# A minibinder for an AsnC family transcriptional regulator

The target is an AsnC family transcriptional regulator from the Terrabacteria group.

Target sequence: MASWTFLTNHAHVLLCVAHDPGIRHRDLAERVGITERAAQRIVTDLVDAGYLKREKVGRRNRYQLDPTLPLRHPLERDHAIGEILAVLQDKPGEE

Starting minibinder: SKEIERVLEANRALYREVFKAKTTRSKLKLIAAMFLNAIEFGIYVEKEGPAKNAAEIAEMDAMMSEMSILFSELKKQNAKEEAEEAEHHH

Backbone model:
């Protein structure tokens, strides 16, 4: 398992949701190591900041991330978020 | 604020690890983690206002500016390394 010990909780949640858009908040909380309430607040922060778009499919939420979104910091706008996530989501055989 | 300082410290630690890492791939992963952490930093700065956190913003700016340049260079190097590996599989 790749180590994400330096990822903040917002960063970890974003990575998990990008990998599994239909993840339940309970499973997200367990994977990140936070409470369900904290996971919900972080998802809301990311939706409000425009990094995630909430879509309801049946009784469950799916989260869409636009991989072309630039990072918000002016000097970081040379890189799209999908580019960053791809580096972190590589399968073991692609390392 | 304490949240801004926490994220800044996380990226300080990653910054040091980038230079210790042995492979292009490892360096890329560490820098990518810094970019994701910077998203959270930006969310807190927007909520609190940039004037209140000017020193923290300046330091994060400097680190991420350096890492943006290095990330671009390392991506080119990684692509070259992968192409060379693919060549040896024929």

All structures and binding effects described here are computed, not measured.

## The patches around target V87 and T8

The first step combines A10K and A32I, and predicted affinity decreases sharply. In the starting design, binder A32 rests against target V87 and L88, while binder A10 only grazes target F6 and T8. The variant has no reliable pose. Isoleucine may be too bulky for the space alanine fills, though the lysine could also be responsible. The starting design remains the reference, the running best on which each step builds.

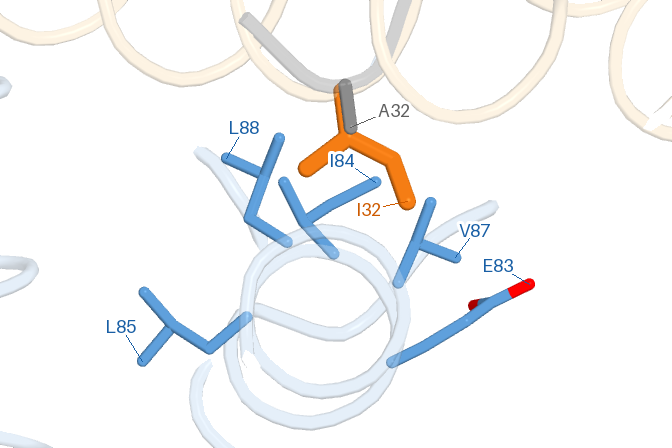
A32I overlaid on the reference pose near target V87 and L88, with the old side chain gray, the new one orange and target residues blue. These views use one predicted model apiece and draw its polar contacts as dashes; the discussion ignores those that don't recur across predictions.

N37D with F71D is also a large predicted loss. Binder N37 hydrogen-bonds to the backbone of target F6 and T8, and binder F71 lies against target H79, E83, I84 and V87. Aspartate lacks asparagine's side-chain hydrogen-bond donor, and at 71 it would put a negative charge on a partly nonpolar surface beside target E83. Either could explain why the model cannot place this variant with confidence.

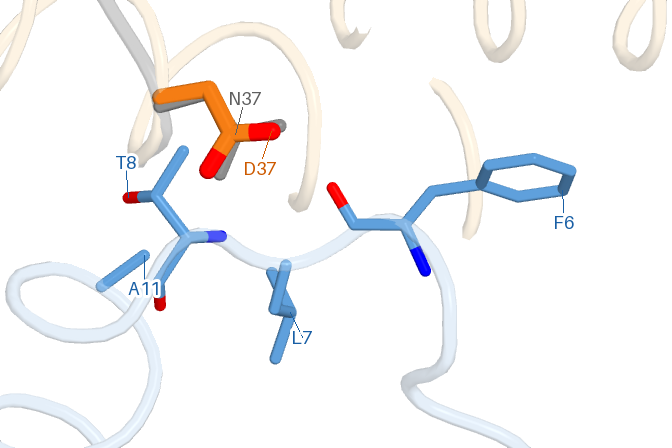
N37D overlaid on the reference pose beside target F6, L7, T8 and A11.

## The region around target H73, E76 and H79

The next step makes K29R, F35Y and G42W together and is computed to be favorable. Where the binder's lysine hardly reached the target, R29 packs against target V87 and L88 and hydrogen-bonds to their backbone and that of D90. Binder Y35 keeps the phenylalanine's contacts with target L71, E76, H79 and I84. Binder W42 covers target H73 and hydrogen-bonds to E76, where glycine made no steady contact.

Nearby, binder D61 trades target H73 for L75, I39 loses target L71, and I43 gains target D45. The added reach of arginine and tryptophan plausibly helps, but this step cannot divide the credit. All three mutations enter the reference.

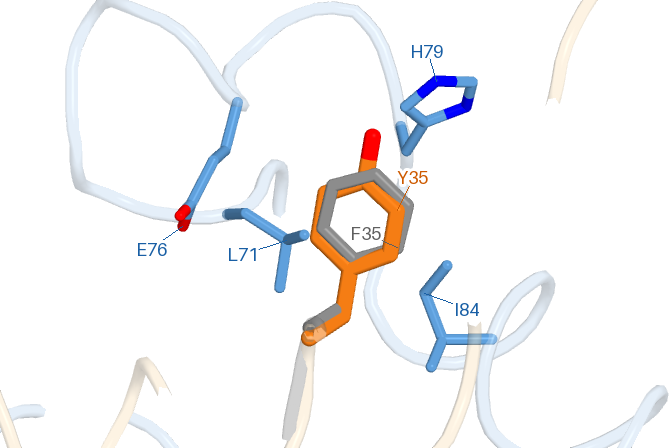
F35Y among target L71, E76, H79 and I84.

Combining L14Y, K47F and F71H gives a much poorer predicted binder. In the reference, binder L14 packs against target F6, binder K47 forms a salt bridge with target D45, and binder F71 covers target H79, I84 and V87. The mutations enlarge the first side chain, remove the charge from the second and make the third more polar. No dependable pose remains to show which matters most.

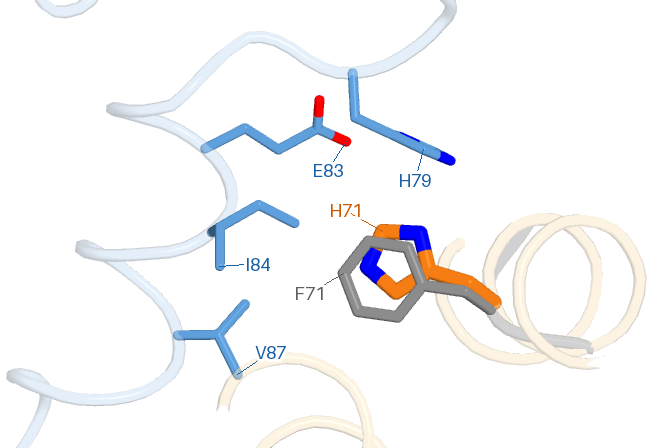
F71H overlaid on the reference pose against target H79, E83, I84 and V87.

## The pocket at target A11 and the edge near H10

With R29L and L36Y, predicted affinity decreases steeply. Leucine cannot make binder R29's hydrogen bonds to the target backbone. Binder L36 occupies a nonpolar pocket formed by target A11, I84, L85 and L88, where tyrosine would have to fit both a larger ring and a hydroxyl. The variant's placement is uncertain, so crowding is only a possible explanation, and the reference stands.

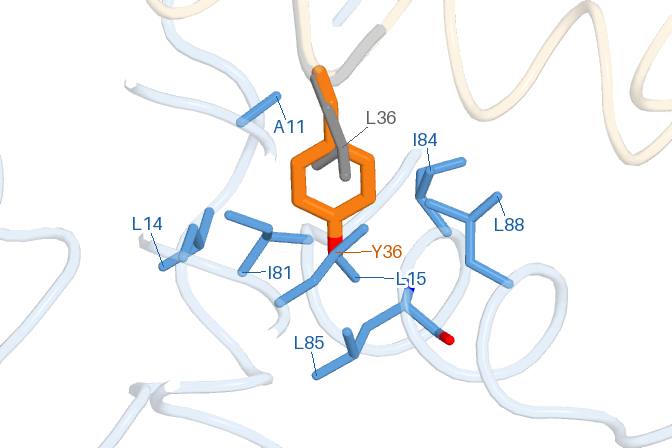
L36Y amid target A11, L14, L15, I81, I84, L85 and L88.

Y44N, made alone, is a predicted gain and is carried forward. The binder's tyrosine only brushed target H10, and the asparagine has no steady target contact. Elsewhere, binder D61 recovers its hydrogen bond to target H73. Removing a large ring may let the neighboring interface settle, but the contacts offer no direct explanation.

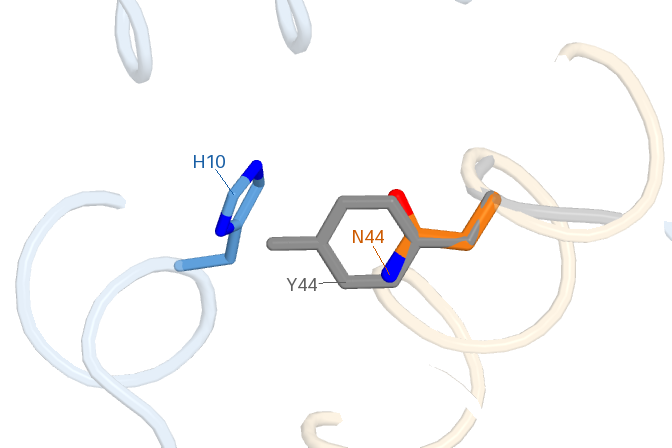
Y44N near target H10.

R29L paired with E40P is computed to be unfavorable. Binder L29 packs against target W4, V87 and L88 but gives up the arginine's hydrogen bond to the V87 backbone. Binder P40 still touches target T8 and H10, without the glutamate's hydrogen bonds, and proline may also strain the helix. A hydrogen bond gained between binder N37 and target T8 does not make up the difference. Since R29L retains a pose here, L36Y looks the likelier cause of the earlier collapse.

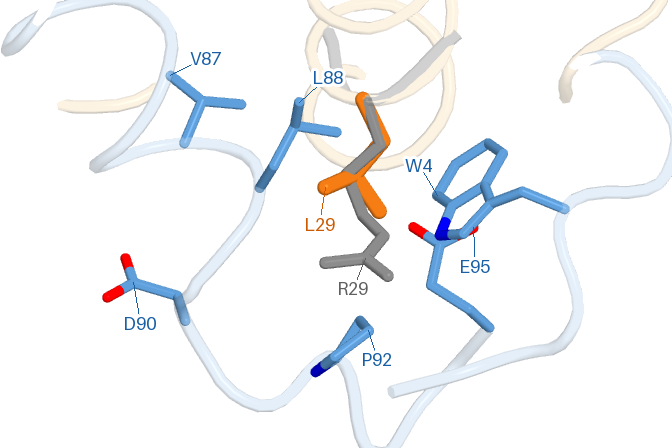
R29L with target W4, V87, L88 and D90.

## The periphery and the T8–H10 segment

The step to V7S and E73A yields a better predicted binder, which becomes the reference. Binder V7 packed against target T8, whereas serine scarcely touches it, and binder position 73 has no steady target contact before or after. Binder E40 picks up a hydrogen bond to the backbone of target H10. A smaller residue at 7 might leave room for that adjustment, although neither mutation is tested alone.

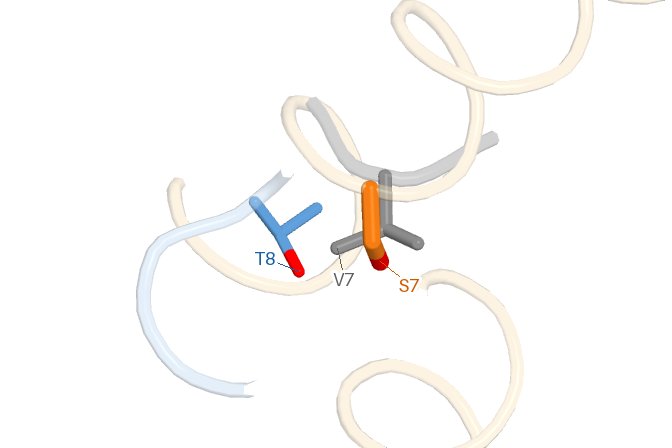
V7S beside target T8.

A13G leaves predicted affinity about the same. Neither alanine nor glycine holds a steady target contact in this comparison, so losing the methyl group probably costs little at the interface. Binder R29 gains contact with target W4, to no evident benefit, and the reference keeps A13.

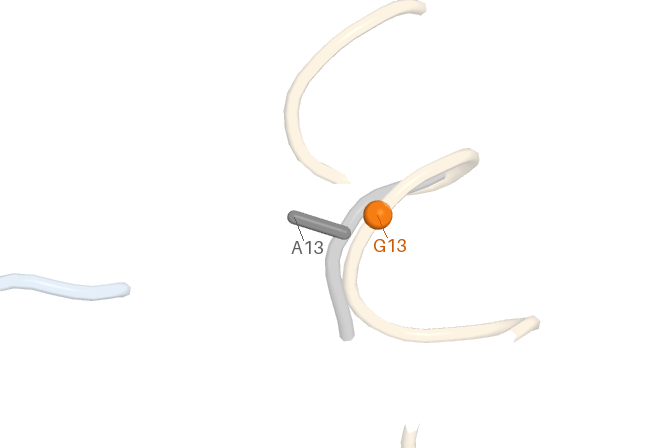
A13G, with no target residue close enough to be drawn.

Predicted affinity decreases with E40H. The binder's histidine still packs against and hydrogen-bonds to target T8 and H10, but loses the glutamate's bond to the H10 backbone. Binder M64 gains contact with target E76, while binder I43 loses target D45 and binder Y35 loses a hydrogen bond it has acquired to target H79. A carboxylate is a good acceptor for backbone NH groups near the start of a helix, which may be why neither histidine nor proline appears to replace it well.

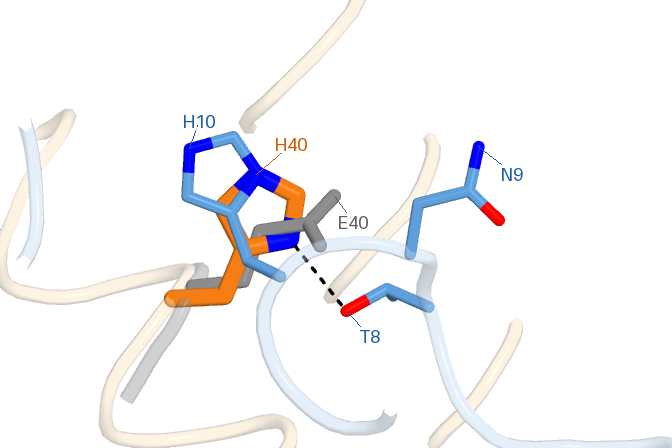
E40H against target T8, N9 and H10.

Together, L30A and N53H are computed to be favorable, and both join the reference. Neither binder position contacts the target steadily, before or after, so the contacts do not explain the gain. It may arise within the binder's own fold.

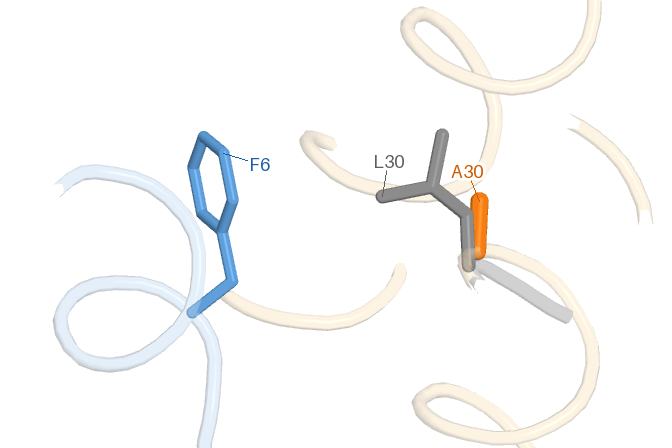
L30A with target F6 nearby.

## The groove from target F6 to K91

L36F with N37Q brings a large predicted loss. Binder F36 stays in the pocket of target A11, I84, L85 and L88, touching target L14 in place of L15. Binder Q37 still bonds to the backbone of target F6 and T8 and adds packing on L7, but loses the asparagine's other hydrogen bond to T8.

Around them, binder A13 and E17 lose target F6, binder A33 gains it, and binder R29 loses its bond to the target L88 backbone. The two larger side chains seem to shift the fit, so keeping similar local contacts is not enough.

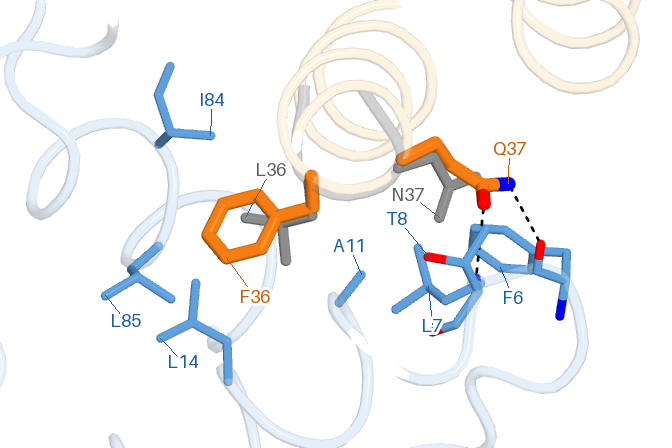
L36F and N37Q among target F6, L7, T8, A11, L14, I84 and L85.

The pair R25S and I39V makes a far poorer predicted binder. Binder R25, which formed a salt bridge with target D90 in the starting design, now only skims target K91, while binder I39 packs against target Y51. Shortening the isoleucine could leave a gap, and serine would lose the arginine's reach and charge. With no trustworthy pose, these modest contacts do not account for so large a drop.

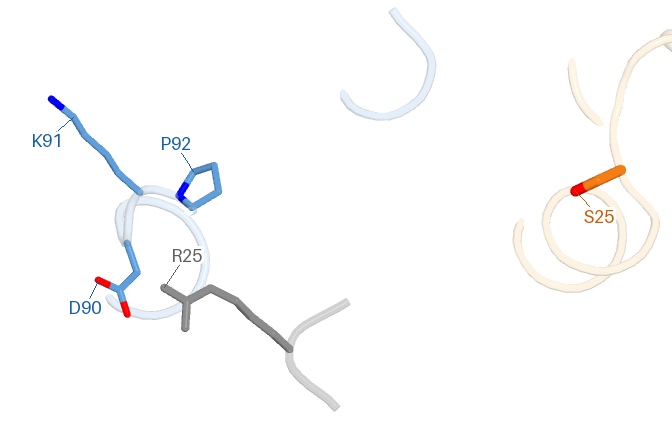
R25S overlaid on the reference pose near target D90, K91 and P92.

## The surface from target H73 to L88

R29K with Y35H is computed to be strongly unfavorable. Binder R29 bonds to the backbone of target V87, L88 and D90, and binder Y35 packs against target L71, E76, H79 and I84 while hydrogen-bonding to H79. The variant finds no convincing pose. The starting design docked with lysine at 29, so the smaller, more polar ring at 35 is the stronger suspect, though it is not isolated.

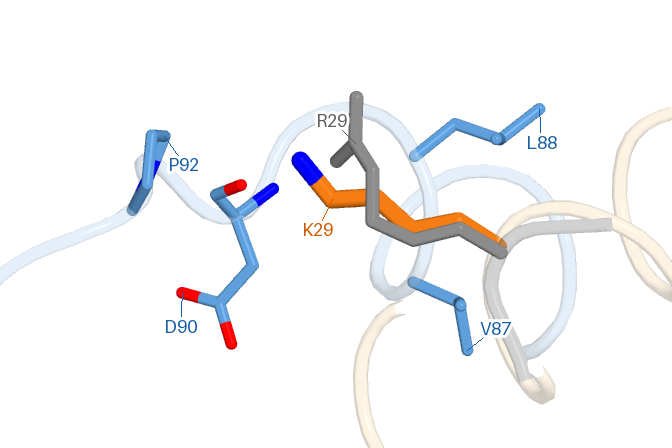
R29K overlaid on the reference pose beside target V87, L88, D90 and P92.

The step combining L28I, Y35W and F71H is another large predicted loss, again without a reliable placement. Binder L28 makes only a glancing contact with target V87, but Y35 and F71 both lean on target H79 and I84. Tryptophan may overfill the first aromatic site while histidine covers the second poorly. Their separate effects are unknown.

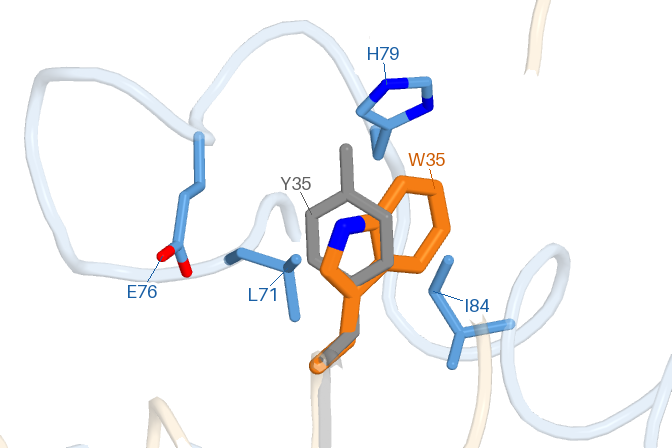
Y35W overlaid on the reference pose among target L71, E76, H79 and I84.

On its own, W42T makes predicted affinity decrease sharply. Binder W42 packs against target H73 and hydrogen-bonds to E76, whereas threonine hardly reaches H73 and loses that bond. The indole seems suited to the site because it offers a broad ring and an NH donor at the right distance. This supports a role for G42W in the earlier three-mutation gain.

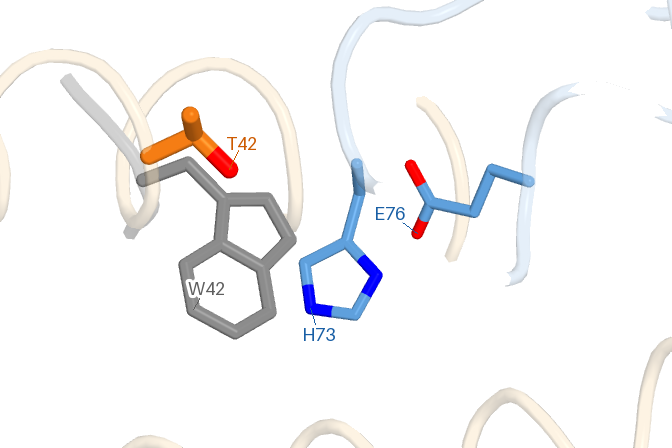
W42T beside target H73 and E76.

F71Y with K75H is computed to be highly unfavorable. Binder F71 sits on target H79, E83, I84 and V87, and binder K75 forms a salt bridge with target E83. Tyrosine adds a hydroxyl that may not fit, and histidine is shorter than lysine and mostly uncharged. The model gives no firm pose, as with every replacement of binder F71, although each came with other mutations.

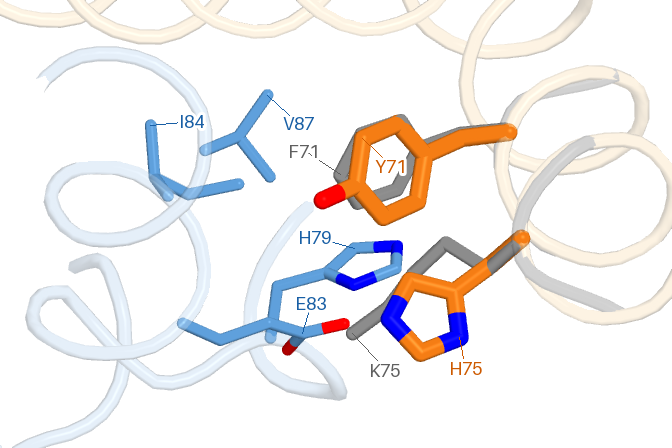
F71Y and K75H overlaid on the reference pose against target H79, E83, I84 and V87.

A33S produces no clear change in predicted affinity. Like the alanine, the binder's serine lies only lightly against target L7 and L88, suggesting room for either small residue. Binder R25 gains a hydrogen bond to the backbone of target D90, but the reference keeps A33.

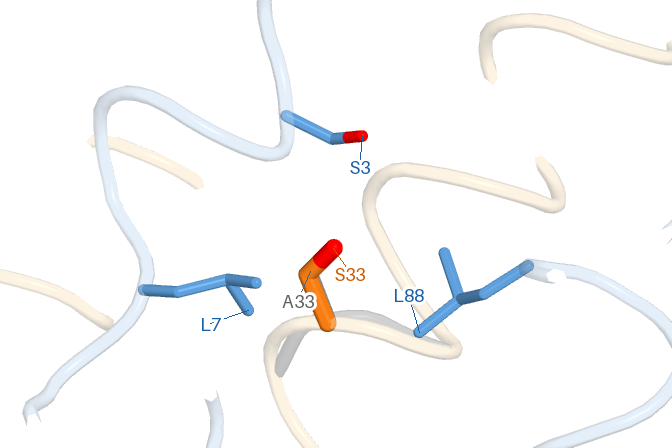
A33S near target S3, L7 and L88.

## What the predictions favor

The best design is the reference reached with L30A and N53H, and it also carries V7S, K29R, F35Y, G42W, Y44N and E73A. It is a far better predicted binder than the start, with a confidently modelled interface.

Final sequence: SKEIERSLEANRALYREVFKAKTTRSKLRAIAAMYLNAIEFWINVEKEGPAKHAAEIAEMDAMMSEMSILFSALKKQNAKEEAEEAEHHH

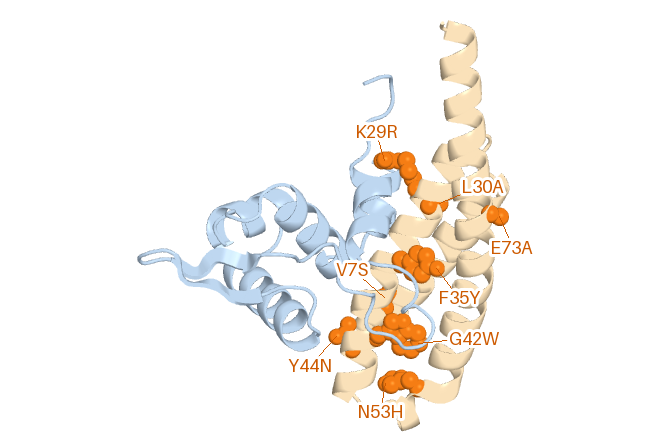
The final complex, with the target pale blue, the binder pale orange and side chains that differ from the start as orange spheres.

The predictions favor a closely fitted nonpolar core, carried mainly by the binder's second helix. That means a small A32 against target V87 and L88, leucine at 36 in the pocket of target A11, L15, I84, L85 and L88, and I39 against target Y51. Binder Y35 and F71 supply aromatic rings over target H79 and I84, and binder A13, L14 and E17 cover target F6.

Around that core, the favored side chains have specific hydrogen-bonding partners. Single mutations give the clearest support to binder W42, at target H73 and E76, and binder E40, at target T8 and H10. Binder N37 engages the backbone of target F6 and T8, and binder R29 that of target V87, L88 and D90. Binder K47 and K75 pair with target D45 and E83, while binder E85 sits near the like charge of target E94, an untested opening.

The predictions argue against shrinking binder W42 or replacing E40. Less directly, since these mutations came in combinations, they discourage extra bulk at binder 32, 36 and 37, histidine or tryptophan at 35, and more polar residues at 71. Peripheral binder positions such as 7, 30, 44, 53 and 73 leave more freedom, and changes there can bring predicted gains without making new target contacts of their own.